Side-chain swaps in a nanobody against FabZ

The target is 3-hydroxyacyl-[acyl-carrier-protein] dehydratase FabZ from Rhodanobacteraceae.

Target sequence: MTDTASFVRPLRFDANHPSFAGHFPGRPIVAGVLMLEQAAEALRTWRGLGVRQVIDAKFLAPLLPDEDARVELDALGGRRYRFVVRRDDDVLVKGTLEASE

Starting nanobody, numbered sequentially along the chain: EVQLVESGGRLVRTGGSLRLSCAASGLTFSEWNVSWFRQAPGKEREVVADISPSGNKTWHADFVKGRFTISRDNAKNTVYLQMNSLKPEDTAVYYCARAVYMSGPTPDHWGQGTQVTVSS

Backbone model:
């Protein structure tokens, strides 16, 4: 039994991703809500859990098409998980998730 | 509370250079992506350049590429715009801004702006 306290998952949106249509001609970005959705999917992959709520989130910077990033999760105890979406040294989105039962 | 104060705008001749500064006070300015915008008379504000929290990723609009360079010094809570090869078309009020990136860029803090005037 490994009580793994952290989990890392790669994240990347190809320039052809449908979400870029209409999201902002001439300057496409990955909106923070899409990165938050990836944090939720990372929790499902890691622990088989859904997200009951987002306790807090800061949307600090955008991810651009074809940039490599990662979702980092840390267990905080109970149903709470810290998430960080990071590109190199930049934190793009961070916050806290509360898992479903 | 976050406050942003631009400075450095003045009258310069075509071909000249100028460095603008955006001094920030308040919380964790170094955590945030920061942008420079400009607004010429009768025109909408347009984004000129962006810089990532670490300063390691930058973006510049095509109409300034090769002439303007955004940078930051997080120890001084300051973002800069170095403007070279200035043209009369660069005449505008320049603003720094912080945006929230939830659904898309939503500027939530603006400076008061600094006037740049480029003469023939």
């Amino acid at each position: 039994m490994t009580d793994t306290a952290s989990f890392v998952r790669p994240l990347r949106f190809d320039a052809n991703h449908p979400s870029f249509a209409g999201h902002f001609p001439g300057r496409p970005i990955v909106a923070g809500v899409l990165m938050l959705e990836q944090a939720a999917e990372a929790l499902r992959t890691w622990r088989g859990l859904g997200v009951r709520q987002v306790i807090d989130a800061k949307f600090l910077a955008p991810l651009l098409p074809d940039e490599d990033a990662r979702v980092e999760l840390d267990a905080l105890g109970g149903r709470r998980y810290r998430f960080v979406v990071r590109r190199d040294d930049d934190v793009l989105v961070k916050g806290t998730l509360e898992a479903s039962e | 509370e976050v406050q942003l104060v631009e400075s450095g705008g003045r009258l310069v001749r075509t071909g000249g250079s100028l460095r603008l500064s955006c001094a920030a006070s308040g919380l964790t300015f170094s955590e945030w992506n920061v942008s420079w915008f400009r607004q010429a008379p009768g025109k909408e504000r347009e984004v000129v350049a962006d810089i990532s929290p670490s300063g390691n990723k930058t973006w510049h609009a095509d109409f300034v590429k090769g002439r303007f360079t955004i940078s930051r010094d997080n120890a001084k809570n300051t973002v800069y715009l170095q403007m070279n090869s200035l043209k009369p078309e660069d005449t505008a009020v320049y603003y720094c801004a912080r945006a929230v990136y939830m659904s898309g860029p939503t500027p939530d803090h603006w400076g008061q702006g600094t006037q740049v005037t480029v003469s023939s």

All structures and binding outcomes described here are computed, not measured.

What happens with Y101->T, which replaces an aromatic side chain in the binder's CDR3 loop with a small polar one?

Prediction: Predicted affinity falls sharply relative to the starting design. Y101 lies against target residues F59, L60, A61 and P62, and its backbone forms hydrogen bonds with the target backbone at G32 and F59. With threonine, the binder cannot be placed reliably. The ring probably supplies contact surface that threonine cannot match.

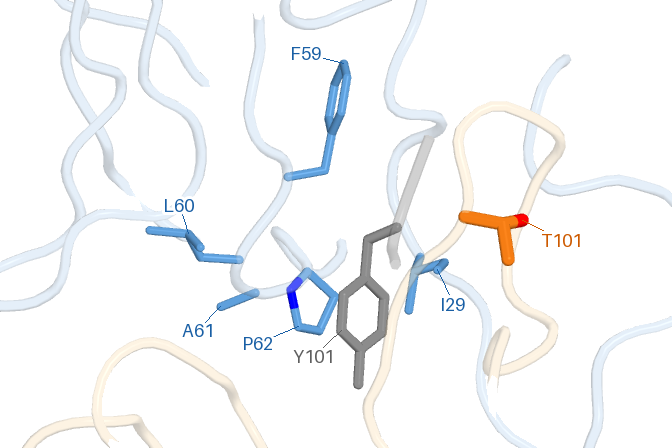
Y101->T, with the old side chain in gray, the new one in orange and target residues I29, F59, L60, A61 and P62 in blue. Dashes in these pictures mark polar contacts in a single prediction; some don't hold up in repeat predictions, and the text doesn't count them.

Next door, M102->I exchanges one hydrophobic side chain for another. How does the binder fare?

Prediction: It ranks worse. Isoleucine keeps methionine's backbone hydrogen bonds to target G32 and V33 and its contact with target F59, and adds packing against V33. However, binder Y101 loses its backbone bond to F59, and binder E31 loses a salt bridge to target K58. Branching close to the backbone may shift how the loop sits.

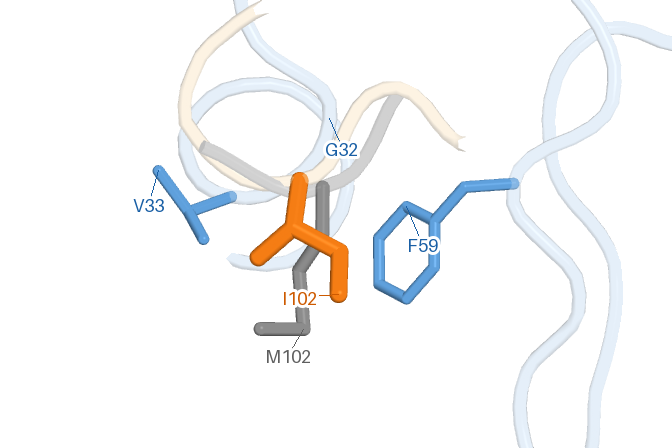
M102->I beside target G32, V33 and F59.

In the binder's CDR2, what does lengthening an acidic side chain with D50->E do?

Prediction: Predicted affinity stays about the same. Both aspartate and glutamate form a salt bridge with target R27, whose long, flexible side chain can presumably meet either one. The starting design remains the best so far.

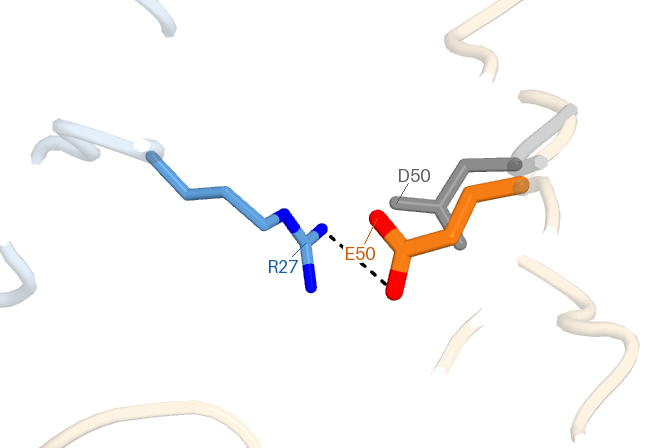
D50->E with target R27.

Also in CDR2, N56->D turns an amide into an acid of similar shape. What follows?

Prediction: The modelled interaction gets much weaker. Binder N56 only grazes target D89, yet the aspartate variant has no dependable binding arrangement. A likely cause is repulsion, since the new negative charge would sit near target D89 and D90.

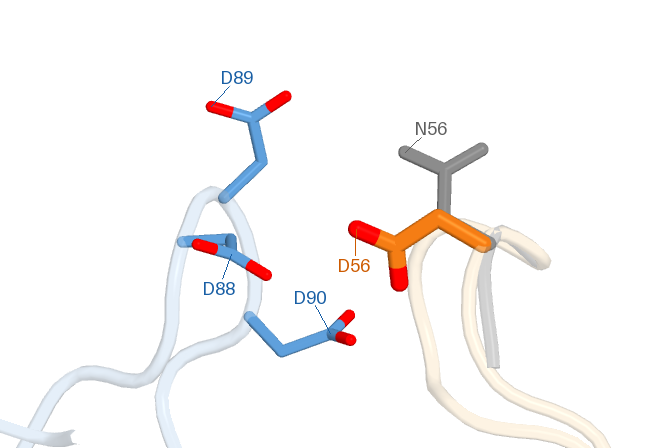
N56->D, overlaid on the earlier design's pose, near target D88, D89 and D90.

What if the side chain at binder position 50 is removed, with D50->G?

Prediction: Predicted affinity decreases greatly. Glycine cannot make the salt bridge to target R27, and the binder's placement becomes uncertain. Since glutamate is tolerated, the missing charge may be responsible, though lost bulk or a looser backbone could also contribute.

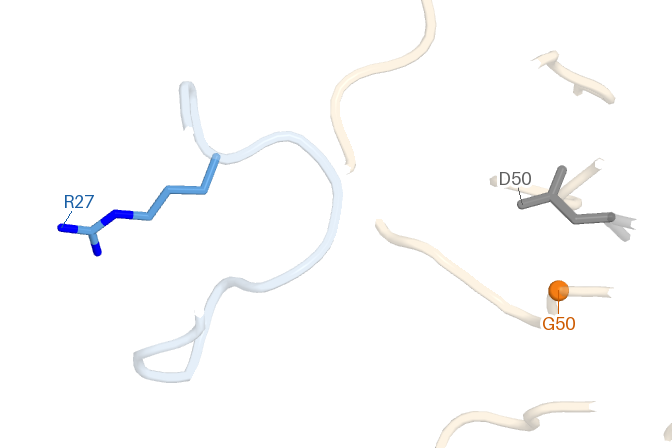
D50->G with target R27.

Back in CDR3, how does the binder respond to S103->F, which puts an aromatic ring in place of a hydroxyl group?

Prediction: Predicted affinity rises. Serine has only marginal contact with target H23, F24 and A31, whereas phenylalanine rests against target V33. Covering that hydrophobic side chain plausibly explains the gain. The swap is carried forward.

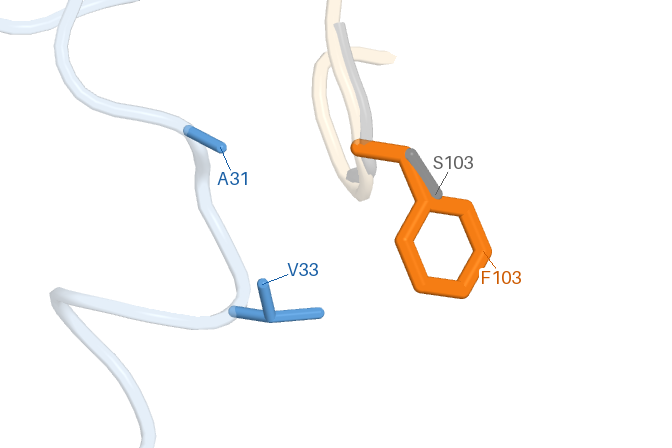
S103->F next to target A31 and V33.

With F103 in place, what comes of W59->E, trading a large ring in the binder's CDR2 for an acid?

Prediction: The design ranks better than the best so far. Tryptophan leans against target R27, while glutamate forms a salt bridge with it and also contacts target F24. The surroundings adjust too: binder F37 meets target H23, and binder V47 meets both H23 and F24. Meanwhile, binder D50 gives up its salt bridge to R27, and binder P105 loses contact with F24. The benefit may come from the new charge pair, the rearranged packing or both. E59 is kept alongside F103.

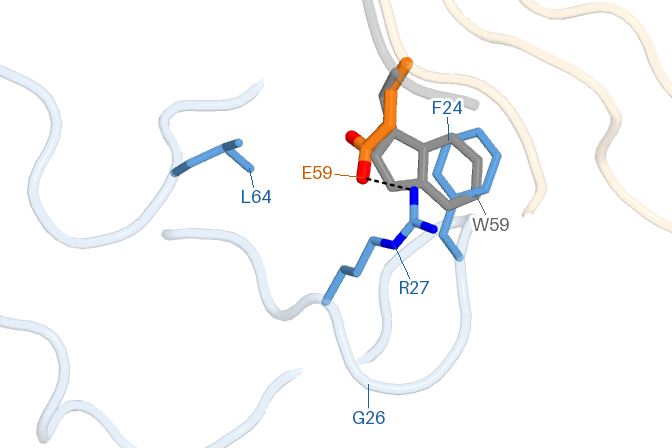
W59->E among target F24, G26, R27 and L64.

In the binder's CDR1, S35->A removes a hydroxyl group. What is the effect?

Prediction: This swap is expected to reduce affinity greatly. Serine makes only slight contact with target H23, but with alanine no reliable complex emerges. So faint a contact does not explain so large a loss. The hydroxyl may support the local structure or suit the polar histidine nearby.

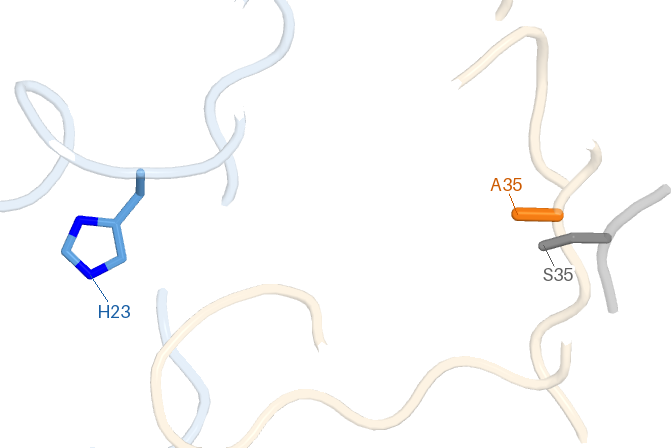
S35->A near target H23.

How does a larger aromatic side chain do at binder position 101, with Y101->W?

Prediction: It ranks far worse. In the best design so far, Y101 has a hydrogen bond to target H23 on top of its backbone bonds and its packing along target residues F59 to P62. The tryptophan variant cannot be positioned with confidence. Its bulkier ring lacks the tyrosine hydroxyl, and either difference could disturb the fit.

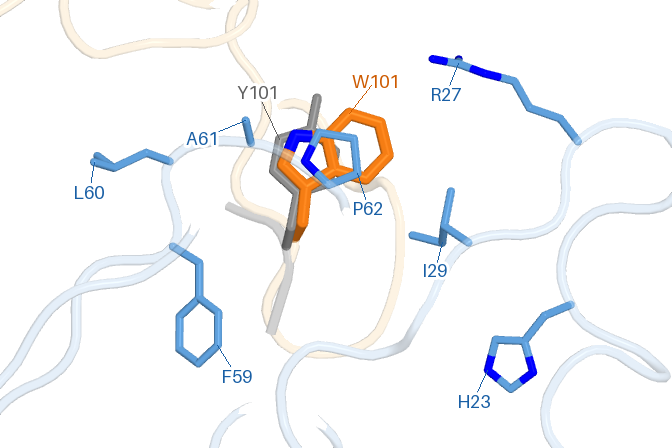
Y101->W amid target H23, R27, I29 and the stretch from F59 to P62.

What about S35->T, which adds a methyl group to the binder's serine?

Prediction: The modelled interaction gets stronger. Where serine only brushes target H23, threonine forms a hydrogen bond with it and sits against its ring. Binder Y101 also gains packing against H23, while binder F37 and D50 lose theirs. Taken with the alanine trial, this suggests that the hydroxyl matters and that the methyl helps orient it while filling space. T35 joins E59 and F103 in the best design so far.

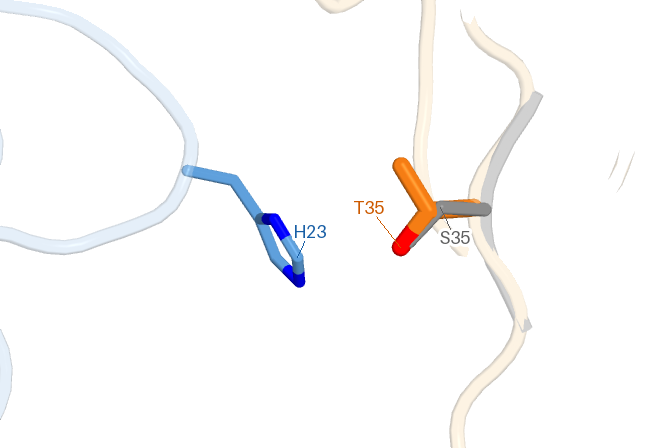
S35->T near target H23.

Now that the binder carries T35, what does Y101->W do?

Prediction: Predicted affinity decreases. This time the complex can be interpreted: tryptophan retains the backbone bonds to target G32 and F59, keeps tyrosine's packing partners and also reaches target I29. It loses the hydrogen bond to target H23, and the extra surface apparently does not make up for that. The penalty is smaller than it was with S35, showing that the same swap can weigh differently when a neighbour changes.

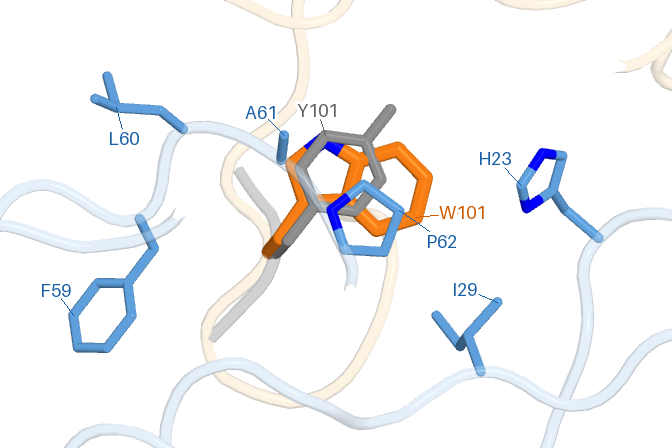
Y101->W with target H23, I29, F59, L60, A61 and P62.

Binder M102 makes its hydrogen bonds through its backbone. What happens when M102->G leaves only that backbone?

Prediction: Predicted affinity falls steeply. Methionine bonds to target G32 and V33 and nestles against target V33 and F59, but glycine keeps only glancing contact with G32 and F59. Binder E31 also loses its salt bridge to target K58, and binder T35 loses its hold on target H23, although binder D50 regains its bridge to target R27. The methionine side chain seems to seat the loop so that its backbone bonds can form.

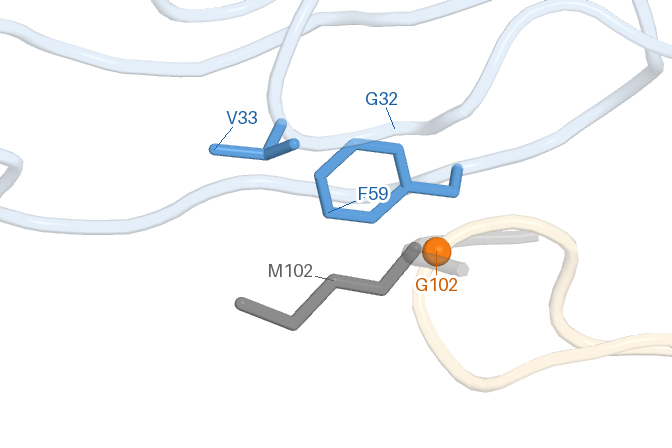
M102->G beside target G32, V33 and F59.

Further along CDR3, G104->Y gives the binder another aromatic ring. Where does this trial rank?

Prediction: It ranks far worse than the best design so far. Glycine lies just within reach of target F20, A21 and I29, and the tyrosine variant yields no trustworthy pose. There may be no room for a ring here, or the loop may need a backbone shape that glycine adopts more easily.

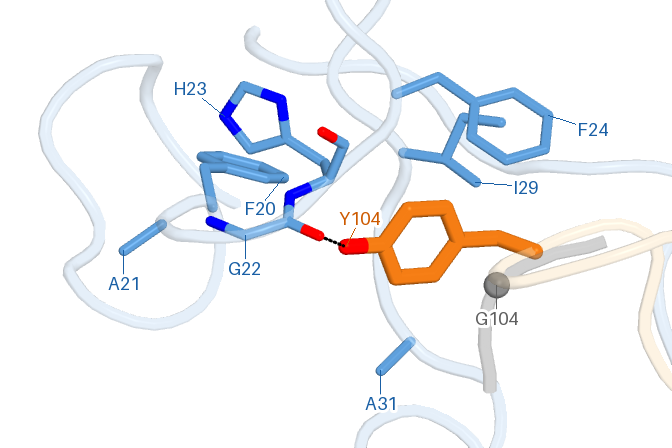
G104->Y among target residues F20 to F24, I29 and A31.

What is the result of reversing a charge in the binder's CDR1 with E31->R?

Prediction: A large decrease in affinity is expected. Glutamate forms salt bridges with target K58 and K94, whereas the arginine variant has no well-defined placement. Arginine would present a positive charge to those lysines, probably turning attraction into repulsion.

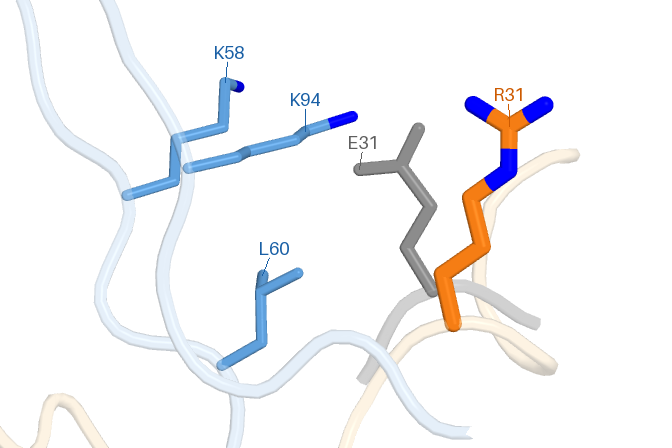
E31->R near target K58, L60 and K94.

How does a hydrophobic side chain fare at binder position 50, with D50->I?

Prediction: The modelled interaction becomes far weaker. In the best design so far, D50 touches target F24 and no longer bridges to target R27. Isoleucine might seem a natural partner for phenylalanine, yet the variant cannot be placed reliably, and the F24 contact does not explain why. With glutamate tolerated earlier and glycine not, this position appears to prefer an acid.

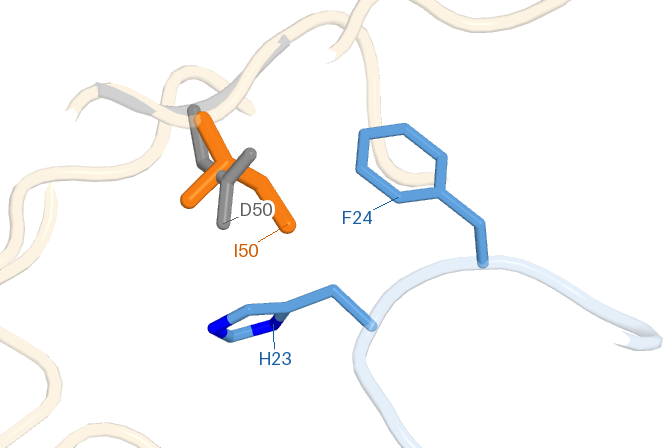
D50->I, overlaid on the earlier design's pose, beside target H23 and F24.

Y101->S keeps a hydroxyl on the binder's side chain but removes the ring. What does that do?

Prediction: Predicted affinity falls a long way. Tyrosine spans from target H23 to the target's F59 to P62 stretch, while serine gives no convincing bound arrangement. As with threonine at this position, a hydroxyl on a short side chain probably cannot stand in for the ring's reach and surface.

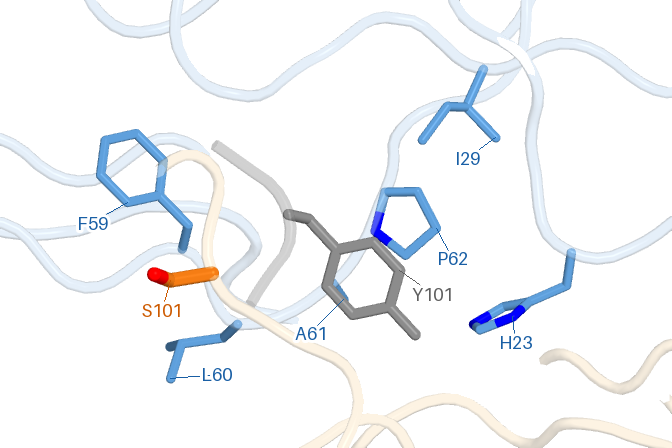
Y101->S, overlaid on the earlier design's pose, with target H23, I29 and F59 to P62.

What happens when E31->W puts a large, neutral side chain in the binder's CDR1?

Prediction: The variant ranks much worse. The salt bridges to target K58 and K94 disappear, and tryptophan merely skims those lysines and target L60. Further away, binder T35 loses its hydrogen bond and packing with target H23, and binder F103 loses contact with target F20. Together with the arginine trial, this points to negative charge as the useful feature at position 31.

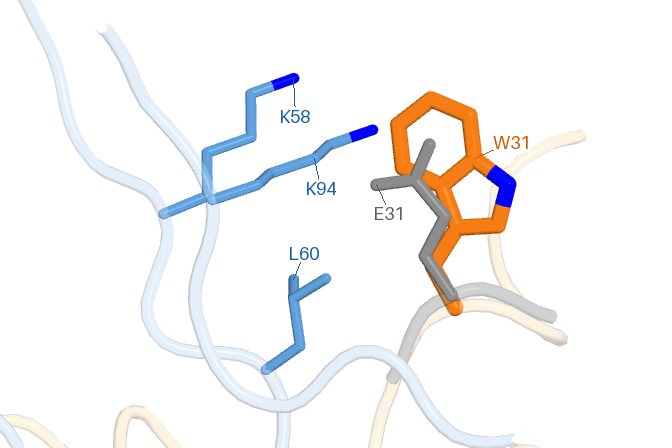
E31->W near target K58, L60 and K94.

The best design overall carries S35->T + W59->E + S103->F. It ranks far better than the starting design, and its interface is predicted with confidence.

Final sequence: EVQLVESGGRLVRTGGSLRLSCAASGLTFSEWNVTWFRQAPGKEREVVADISPSGNKTEHADFVKGRFTISRDNAKNTVYLQMNSLKPEDTAVYYCARAVYMFGPTPDHWGQGTQVTVSS

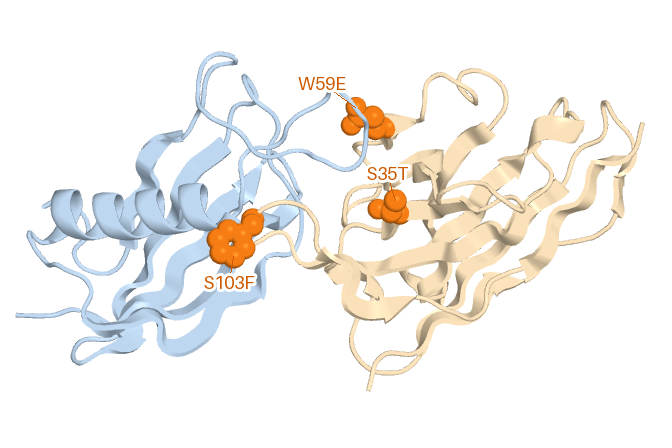
The whole final complex, with the target in pale blue, the binder in pale orange and the side chains changed by S35->T + W59->E + S103->F as orange spheres.

Against this target, the predictions favor a CDR3 that combines backbone hydrogen bonds with well-fitted side chains. Binder position 101 does best with tyrosine, which lies along target F59 to P62 and bonds to target H23. Methionine is preferred at 102, against target V33 and F59, and phenylalanine at 103, against target F20 and V33. In CDR1, threonine at 35 gives target H23 another hydrogen-bonding partner.

Around this core, the predictions favor acids facing the target's basic residues: binder E31 with target K58 and K94, and binder E59 with target R27. An acid is also preferred at binder position 50, while neutral asparagine at 56 suits target D89, to which it forms a hydrogen bond in the final model. That model also pairs binder N33 with the backbone of target L60, binder S52 and S54 with target D90, binder K57 with target E67, and binder D62 with target R27, though no trial tests those positions.

The predictions disfavor shrinking or enlarging binder Y101, putting isoleucine or glycine at 102, adding a bulky ring at 104, and removing the hydroxyl at 35. They also argue against giving up the acid at binder position 31 or 50, or adding one at 56 beside the target's own aspartates.